The target is an SRPBCC family protein from a species of Aliiglaciecola.

Target sequence: MQINVKHDLKADVNAEQIWALIGEQFDSVGQWASGVASSSGKQSGSSINGSKFTGRTCQTDIGAVDETITEYNPGTFSVGYKAIASGMPFFVKQLNNRWKITPLGESSCQVSMHLVVDLTPIIGHLMAPLMKMQLTKLTGESVEELIYFATTGQIHVRKVKAQQKLMAKAA

Starting binder sequence: SEQERQIAKTQDEIELAEEVMREIAEFAEGVRNDDSIDGEEKKALLELARENFNIALAEYDRLQRKLAALRAQ

Modelled complex:
Amino acid sequence: MQINVKHDLKADVNAEQIWALIGEQFDSVGQWASGVASSSGKQSGSSINGSKFTGRTCQTDIGAVDETITEYNPGTFSVGYKAIASGMPFFVKQLNNRWKITPLGESSCQVSMHLVVDLTPIIGHLMAPLMKMQLTKLTGESVEELIYFATTGQIHVRKVKAQQKLMAKAA
Amino acid sequence: SEQERQIAKTQDEIELAEEVMREIAEFAEGVRNDDSIDGEEKKALLELARENFNIALAEYDRLQRKLAALRAQ
């Protein structure tokens, strides 16, 4: 059983600026994404096409998510990775995410994201519709937050609120 | 405008929630009609489907209220 979630949003910034964040600064997702409290890059293992990182670890509401780069092409502005987390439901076999940035002009691009989730046959089939709805919301918010950060230099209000909530707990 | 963008996005989310509810209902109907599933397993699957449907319905209702609020601005 497979879920496919796709987003295509236009950004009023050149493709290189988006690529700097999502590809070159792969470790920086915790700085702009409301769903990621913190993140760190991994450099152990074999890099792909000269990528600075081989993966990343993200701290999320479901705990640590370990992501390994499976595709990296600066020439086409594409990066793909698989995700593994002990906090994922048992019926989730694998998550694969892919970003592609398509230039549209000197100061605009299309930001494309495709998430593929592999699920177990019976329980996965039951859970897939609700999971697709929840993941579509979460990933769509992340694409918006990326574009907002790239275009304005500011973090999105959803990220500000998430940081304030974490700071209140730490006090 | 930002309001128009938010309305269109909310409408897309409502359509997805409607699709999700429909798919869960179709799954539940398939389980009810499958005589190869024993009674205890069938009861458990139908209860889980009901729980998932109610989660999607709650999100649908929230989105409908959000849409109404956006249009009233």

All structures and binding changes here are computed predictions, not measurements.

How is L16F/E23Y/F27W/L45E predicted to bind compared with the starting design? In the binder's first helix, Leu16 rests on target Met133 and Thr136, Glu23 on Pro129, and Phe27 on His125 and Leu126. In its second, Leu45 grazes target Ile123 and Leu126.

Result: It is predicted to bind far more weakly, with no reliable placement on the target. Three larger rings may crowd the interface, and Glu45 brings charge near nonpolar residues, but their effects cannot be separated.

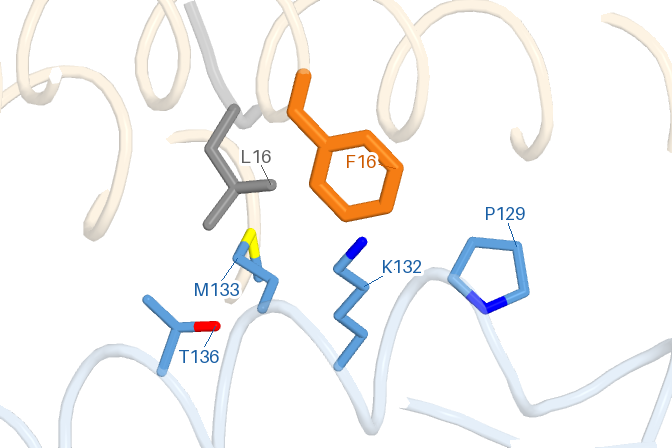
L16F beside target Pro129, Lys132, Met133 and Thr136, with the old side chain gray, the new one orange and target residues blue. These views use one predicted model apiece and draw its polar contacts as dashes; the text follows the consensus of the predictions, so the two can differ.

Is V20A/F27Y expected to make the binder stick better? Its Val20 lies against target Pro129 and Met133, and its Phe27 against His125 and Leu126.

Result: Yes, predicted binding improves greatly, and this variant becomes the running best. Ala20 keeps only the Pro129 contact, while Tyr27 retains both of the ring's partners. The smaller alanine may let the helix settle closer, or tyrosine's hydroxyl may suit the polar histidine; neither replacement is tested alone.

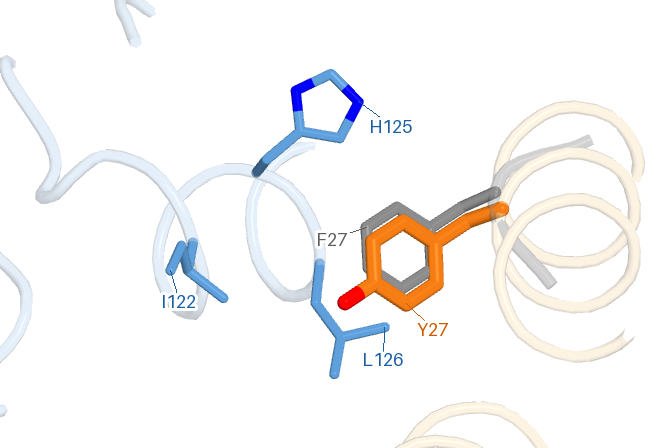
F27Y beside target Ile122, His125 and Leu126.

Does predicted binding go down with A17E? The binder's Ala17, in the first helix, just brushes target Met133.

Result: Yes, predicted binding falls sharply, and no dependable complex emerges. A longer, charged side chain probably fits poorly beside the nonpolar methionine.

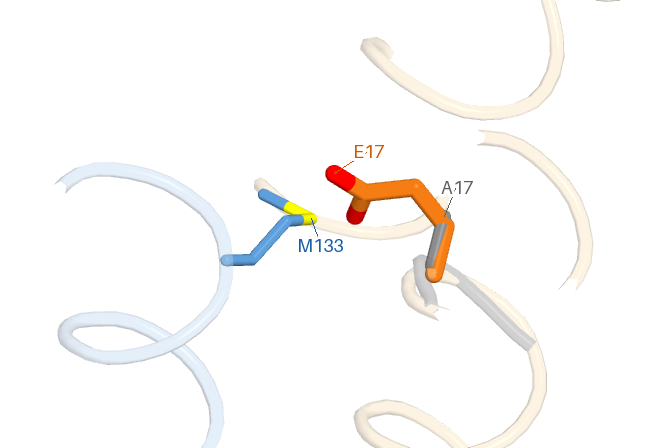
A17E, overlaid on the earlier design's pose, beside target Met133.

Is K9E/A17E/A20G/I24V predicted to bind better or worse than the running best? In the binder's first helix, Lys9 forms a salt bridge with target Glu144, Ala17 brushes Met133, and Ala20 and Ile24 sit against Pro129.

Result: Far worse, the model predicts, and the binder's position is uncertain. A17E alone could account for this. In addition, Glu9 would likely repel target Glu144, while glycine and valine offer Pro129 less surface.

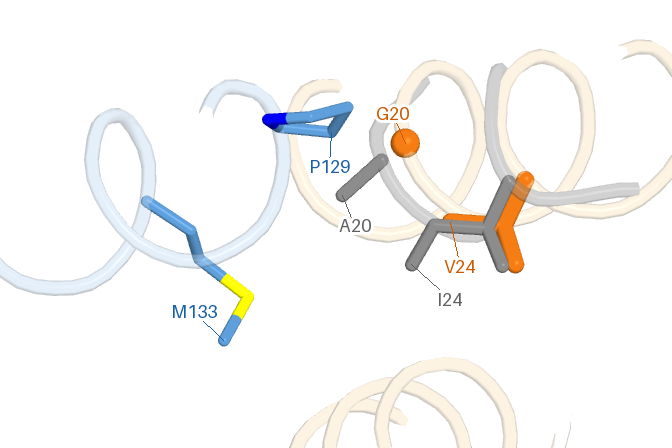
I24V and A20G, overlaid on the earlier design's pose, beside target Pro129 and Met133.

How does E23R/A56E compare with the running best? The binder's Glu23 leans on target Pro129, and its Ala56, in the second helix, on Met133.

Result: It is expected to bind much more weakly and finds no convincing orientation. Burying a carboxylate against methionine could be costly, though the charge reversal at binder position 23 may also contribute.

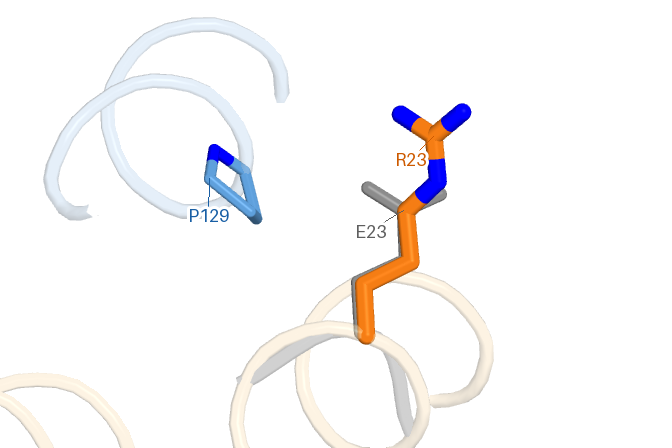
E23R, overlaid on the earlier design's pose, beside target Pro129.

Does L16Q/A56D strengthen modelled binding? In the running best, Leu16 touches target Thr136 and Ala56 touches Met133.

Result: No, predicted binding is far worse, with no trustworthy arrangement of the chains. Both replacements make nonpolar contacts polar, and aspartate is also a poor helix former. Either might be responsible.

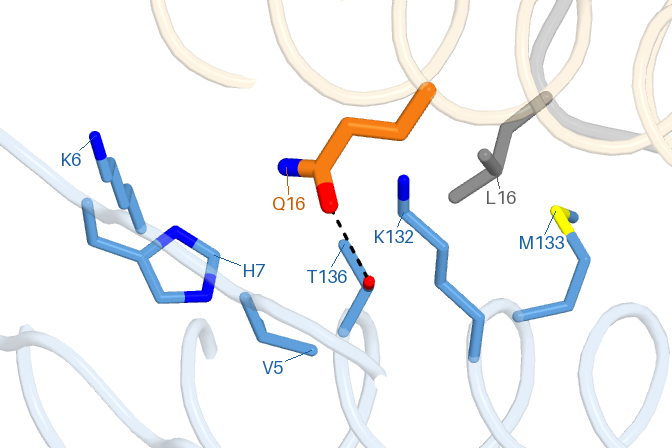
L16Q beside target Val5, Lys6, His7, Lys132, Met133 and Thr136.

Does computed binding drop with K9H? The binder's Lys9 pairs with the opposite charge of target Glu144.

Result: Yes, it is predicted to drop steeply. His9 makes only glancing contact with Glu144, and the salt bridge is gone. Histidine is shorter and mostly uncharged at neutral pH, which suggests that this position needs lysine's reach, its charge, or both.

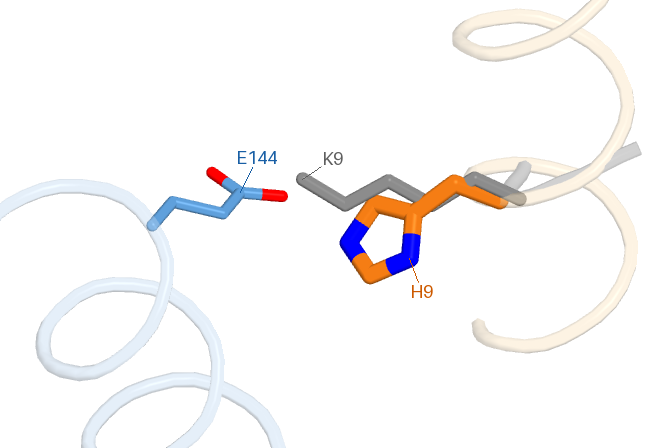
K9H beside target Glu144.

Would E23K/I24L/I55L/A56V be expected to bind better or worse? The binder's Glu23 and Ile24 meet target Pro129, Ile55 meets Leu130, and Ala56 meets Met133.

Result: The prediction is far worse, without a settled binding position. Leucine branches differently from isoleucine and could disturb a close fit, and Lys23 reverses a charge. No single replacement can be blamed.

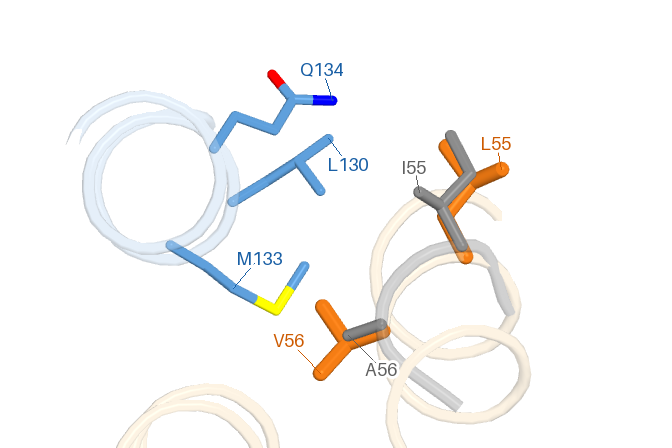
A56V and I55L beside target Leu130, Met133 and Gln134.

How does L48Y/N52D/E59L/R62Y compare with the running best? Along the binder's second helix, Leu48 contacts target Leu126 and Met127, Asn52 contacts Met127 and Leu130, and Glu59 contacts Met133. Arg62 sits near the target's similarly charged Lys137.

Result: It is predicted to bind far more weakly and cannot be placed with confidence. Any relief from removing the repulsion may be outweighed by a bulky tyrosine and a charged aspartate facing the target's leucines and methionine.

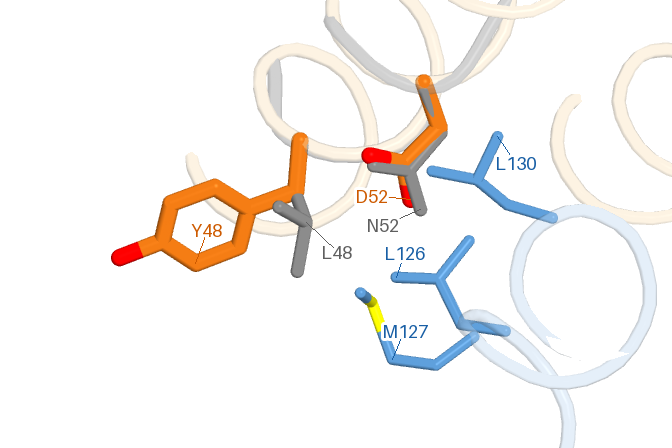
N52D and L48Y, overlaid on the earlier design's pose, beside target Leu126, Met127 and Leu130.

Is A56V alone predicted to make the binder stick better? Its Ala56 rests against target Met133.

Result: Yes, predicted binding improves, and this is the new running best. Val56 keeps Met133 and also reaches target Leu130, probably filling a small hydrophobic gap. The earlier loss in a variant containing A56V therefore seems due to the accompanying replacements or their combination.

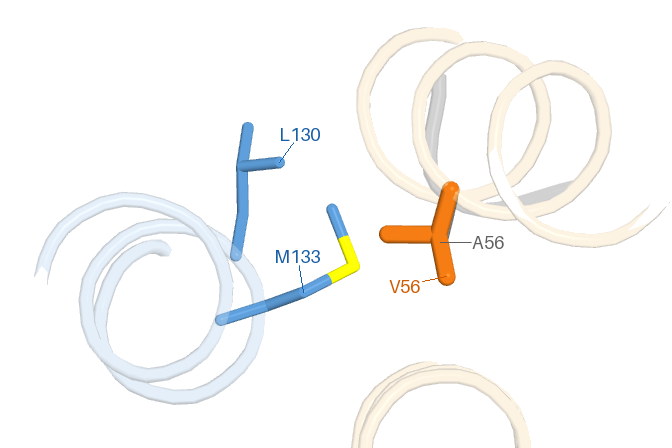
A56V beside target Leu130 and Met133.

Does modelled binding go down with D61E? Asp61, in the binder's second helix, has no lasting contact with the target.

Result: No, predicted binding stays level, and the running best is unchanged. Glu61 keeps the same charge and likewise stays clear of the target.

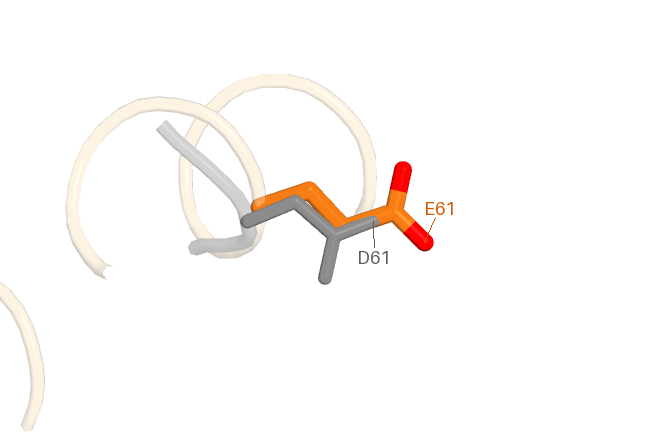
D61E, with no target residue close enough to draw.

Is E40D/E51Q predicted to bind better or worse? Neither Glu40 nor Glu51, both in the binder's second helix, touches the target consistently.

Result: Neither; predicted binding is about the same, so the variant is not kept. The new residues also make no regular contact, which likely explains why these mild changes matter little.

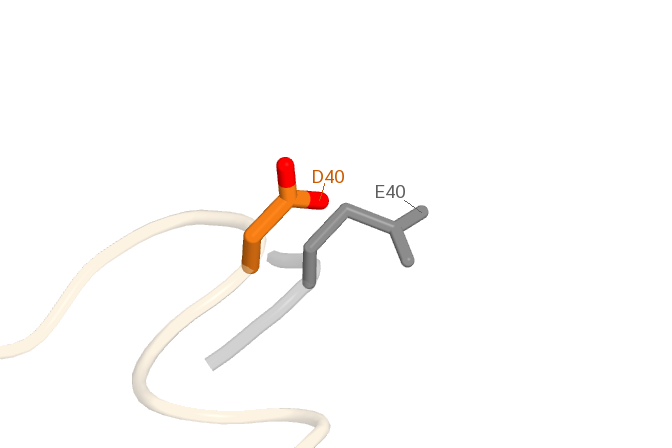
E40D, with no target residue close enough to draw.

How does E15A/V31I/N52S/D61E compare with the running best? The binder's Asn52 lies against target Met127 and Leu130, while Glu15 and Val31 in its first helix and Asp61 in its second have no persistent partner on the target.

Result: It is predicted to bind more tightly, and all four replacements enter the running best. Ser52 lightly touches target Leu126, Met127 and Leu130, Ile31 grazes Leu126, and the binder's unchanged Ala49 now rests on Leu126. Ala15 and Glu61 remain out of contact. The smaller serine may allow a closer fit around that leucine, but the gain belongs to the set.

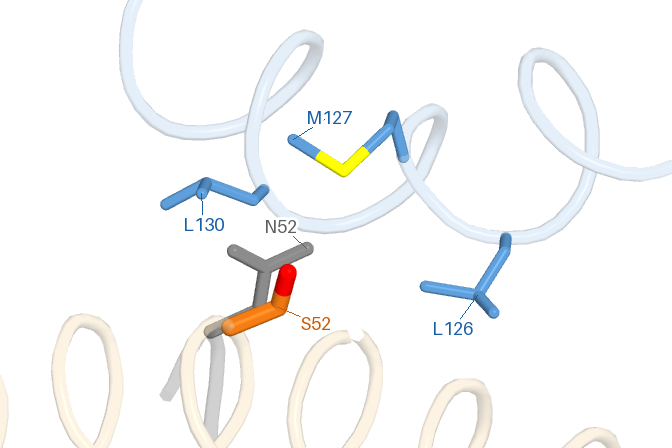
N52S beside target Leu126, Met127 and Leu130.

Does A17V/L48N improve predicted binding? The binder's Ala17 skims target Met133, and its Leu48 nestles against Leu126 and Met127.

Result: No, computed binding is much worse, and the complex is poorly defined. Asparagine gives up a hydrophobic contact, and valine may be too wide for binder position 17.

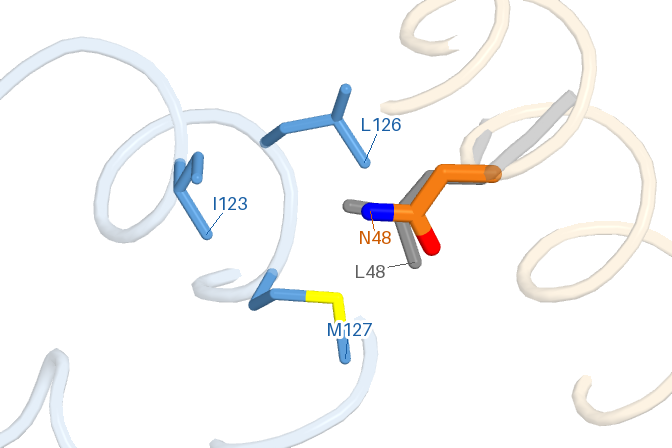
L48N, overlaid on the earlier design's pose, beside target Ile123, Leu126 and Met127.

Does computed binding fall with E13K/E23Q/L45V/L48D? In the binder's first helix, Glu13 grazes target Lys137 and Glu23 touches Pro129. In its second, Leu45 rests on target Ile122, and Leu48 on Leu126 and Met127.

Result: Yes, the predicted fall is large, with no credible docking position. Asp48 would put charge on a hydrophobic patch and Lys13 could repel target Lys137, although the other replacements may matter too.

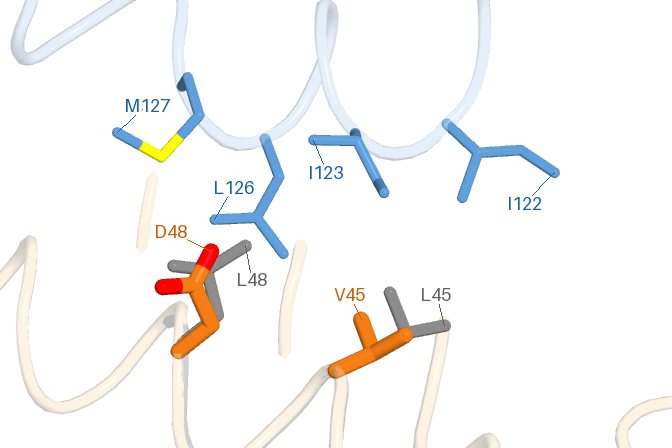
L48D and L45V, overlaid on the earlier design's pose, beside target Ile122, Ile123, Leu126 and Met127.

Would S52T be expected to bind better or worse? The binder's Ser52 makes light contact with target Leu126, Met127 and Leu130.

Result: Neither; it is expected to bind about equally, and serine stays. Threonine's extra methyl presses more fully on all three residues, yet the added contact brings no clear gain.

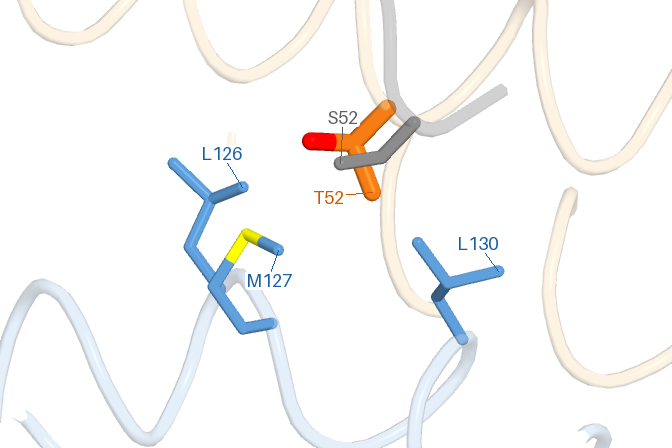
S52T beside target Leu126, Met127 and Leu130.

How does A20K compare with the running best? The binder's Ala20 sits against target Pro129.

Result: It is predicted to bind far more weakly, with no reliable binding geometry. A long, charged lysine probably cannot fit where the helix passes so close to the proline.

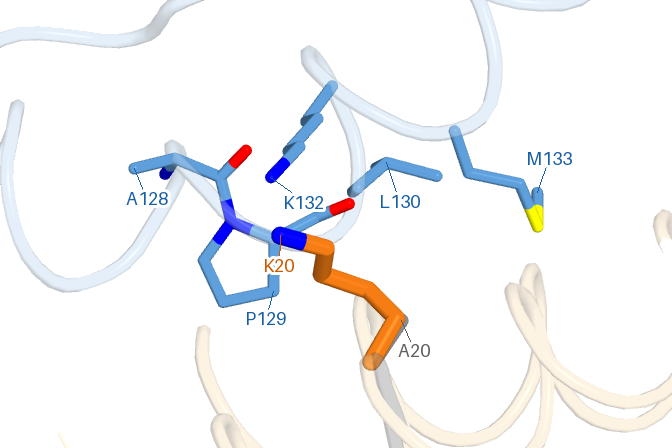
A20K, overlaid on the earlier design's pose, beside target Ala128, Pro129, Leu130, Lys132 and Met133.

The best design overall carries E15A/V20A/F27Y/V31I/N52S/A56V/D61E. It has a confidently modelled interface and is predicted to bind far better than the starting design.

Final binder sequence: SEQERQIAKTQDEIALAEEAMREIAEYAEGIRNDDSIDGEEKKALLELARESFNIVLAEYERLQRKLAALRAQ

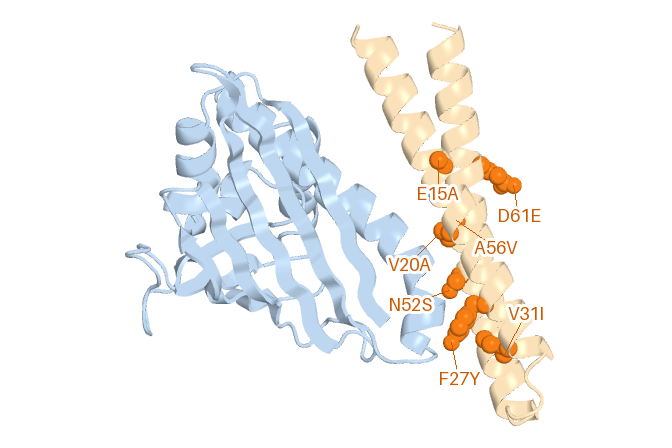
The whole final complex, with the target pale blue, the binder pale orange and side chains that differ from the start as orange spheres.

The predictions favor two binder helices fitted closely over the target's largely hydrophobic stretch from Ile122 to Met133. On the first, Leu16 covers target Met133 and Thr136, a small Ala20 joins Glu23 and Ile24 around Pro129, and the aromatic Tyr27 meets His125 and Leu126. On the second, nonpolar Leu45, Leu48, Ala49, Ile55 and Val56 cover target Ile122, Leu126, Met127, Leu130 and Met133, with Glu59 also against Met133. Binder position 52 accepts a small serine or threonine, and Lys9 supplies a salt bridge to target Glu144 despite the nearby target Arg158.

The predictions disfavor losing that salt bridge or placing long, charged side chains at binder positions 17 and 20. They also caution against acids at 56 and against replacing Glu23 or Leu48, though those changes appear only in combinations. Mild replacements away from the interface make little predicted difference, and whether removing the repulsion between binder Arg62 and target Lys137 would help remains open.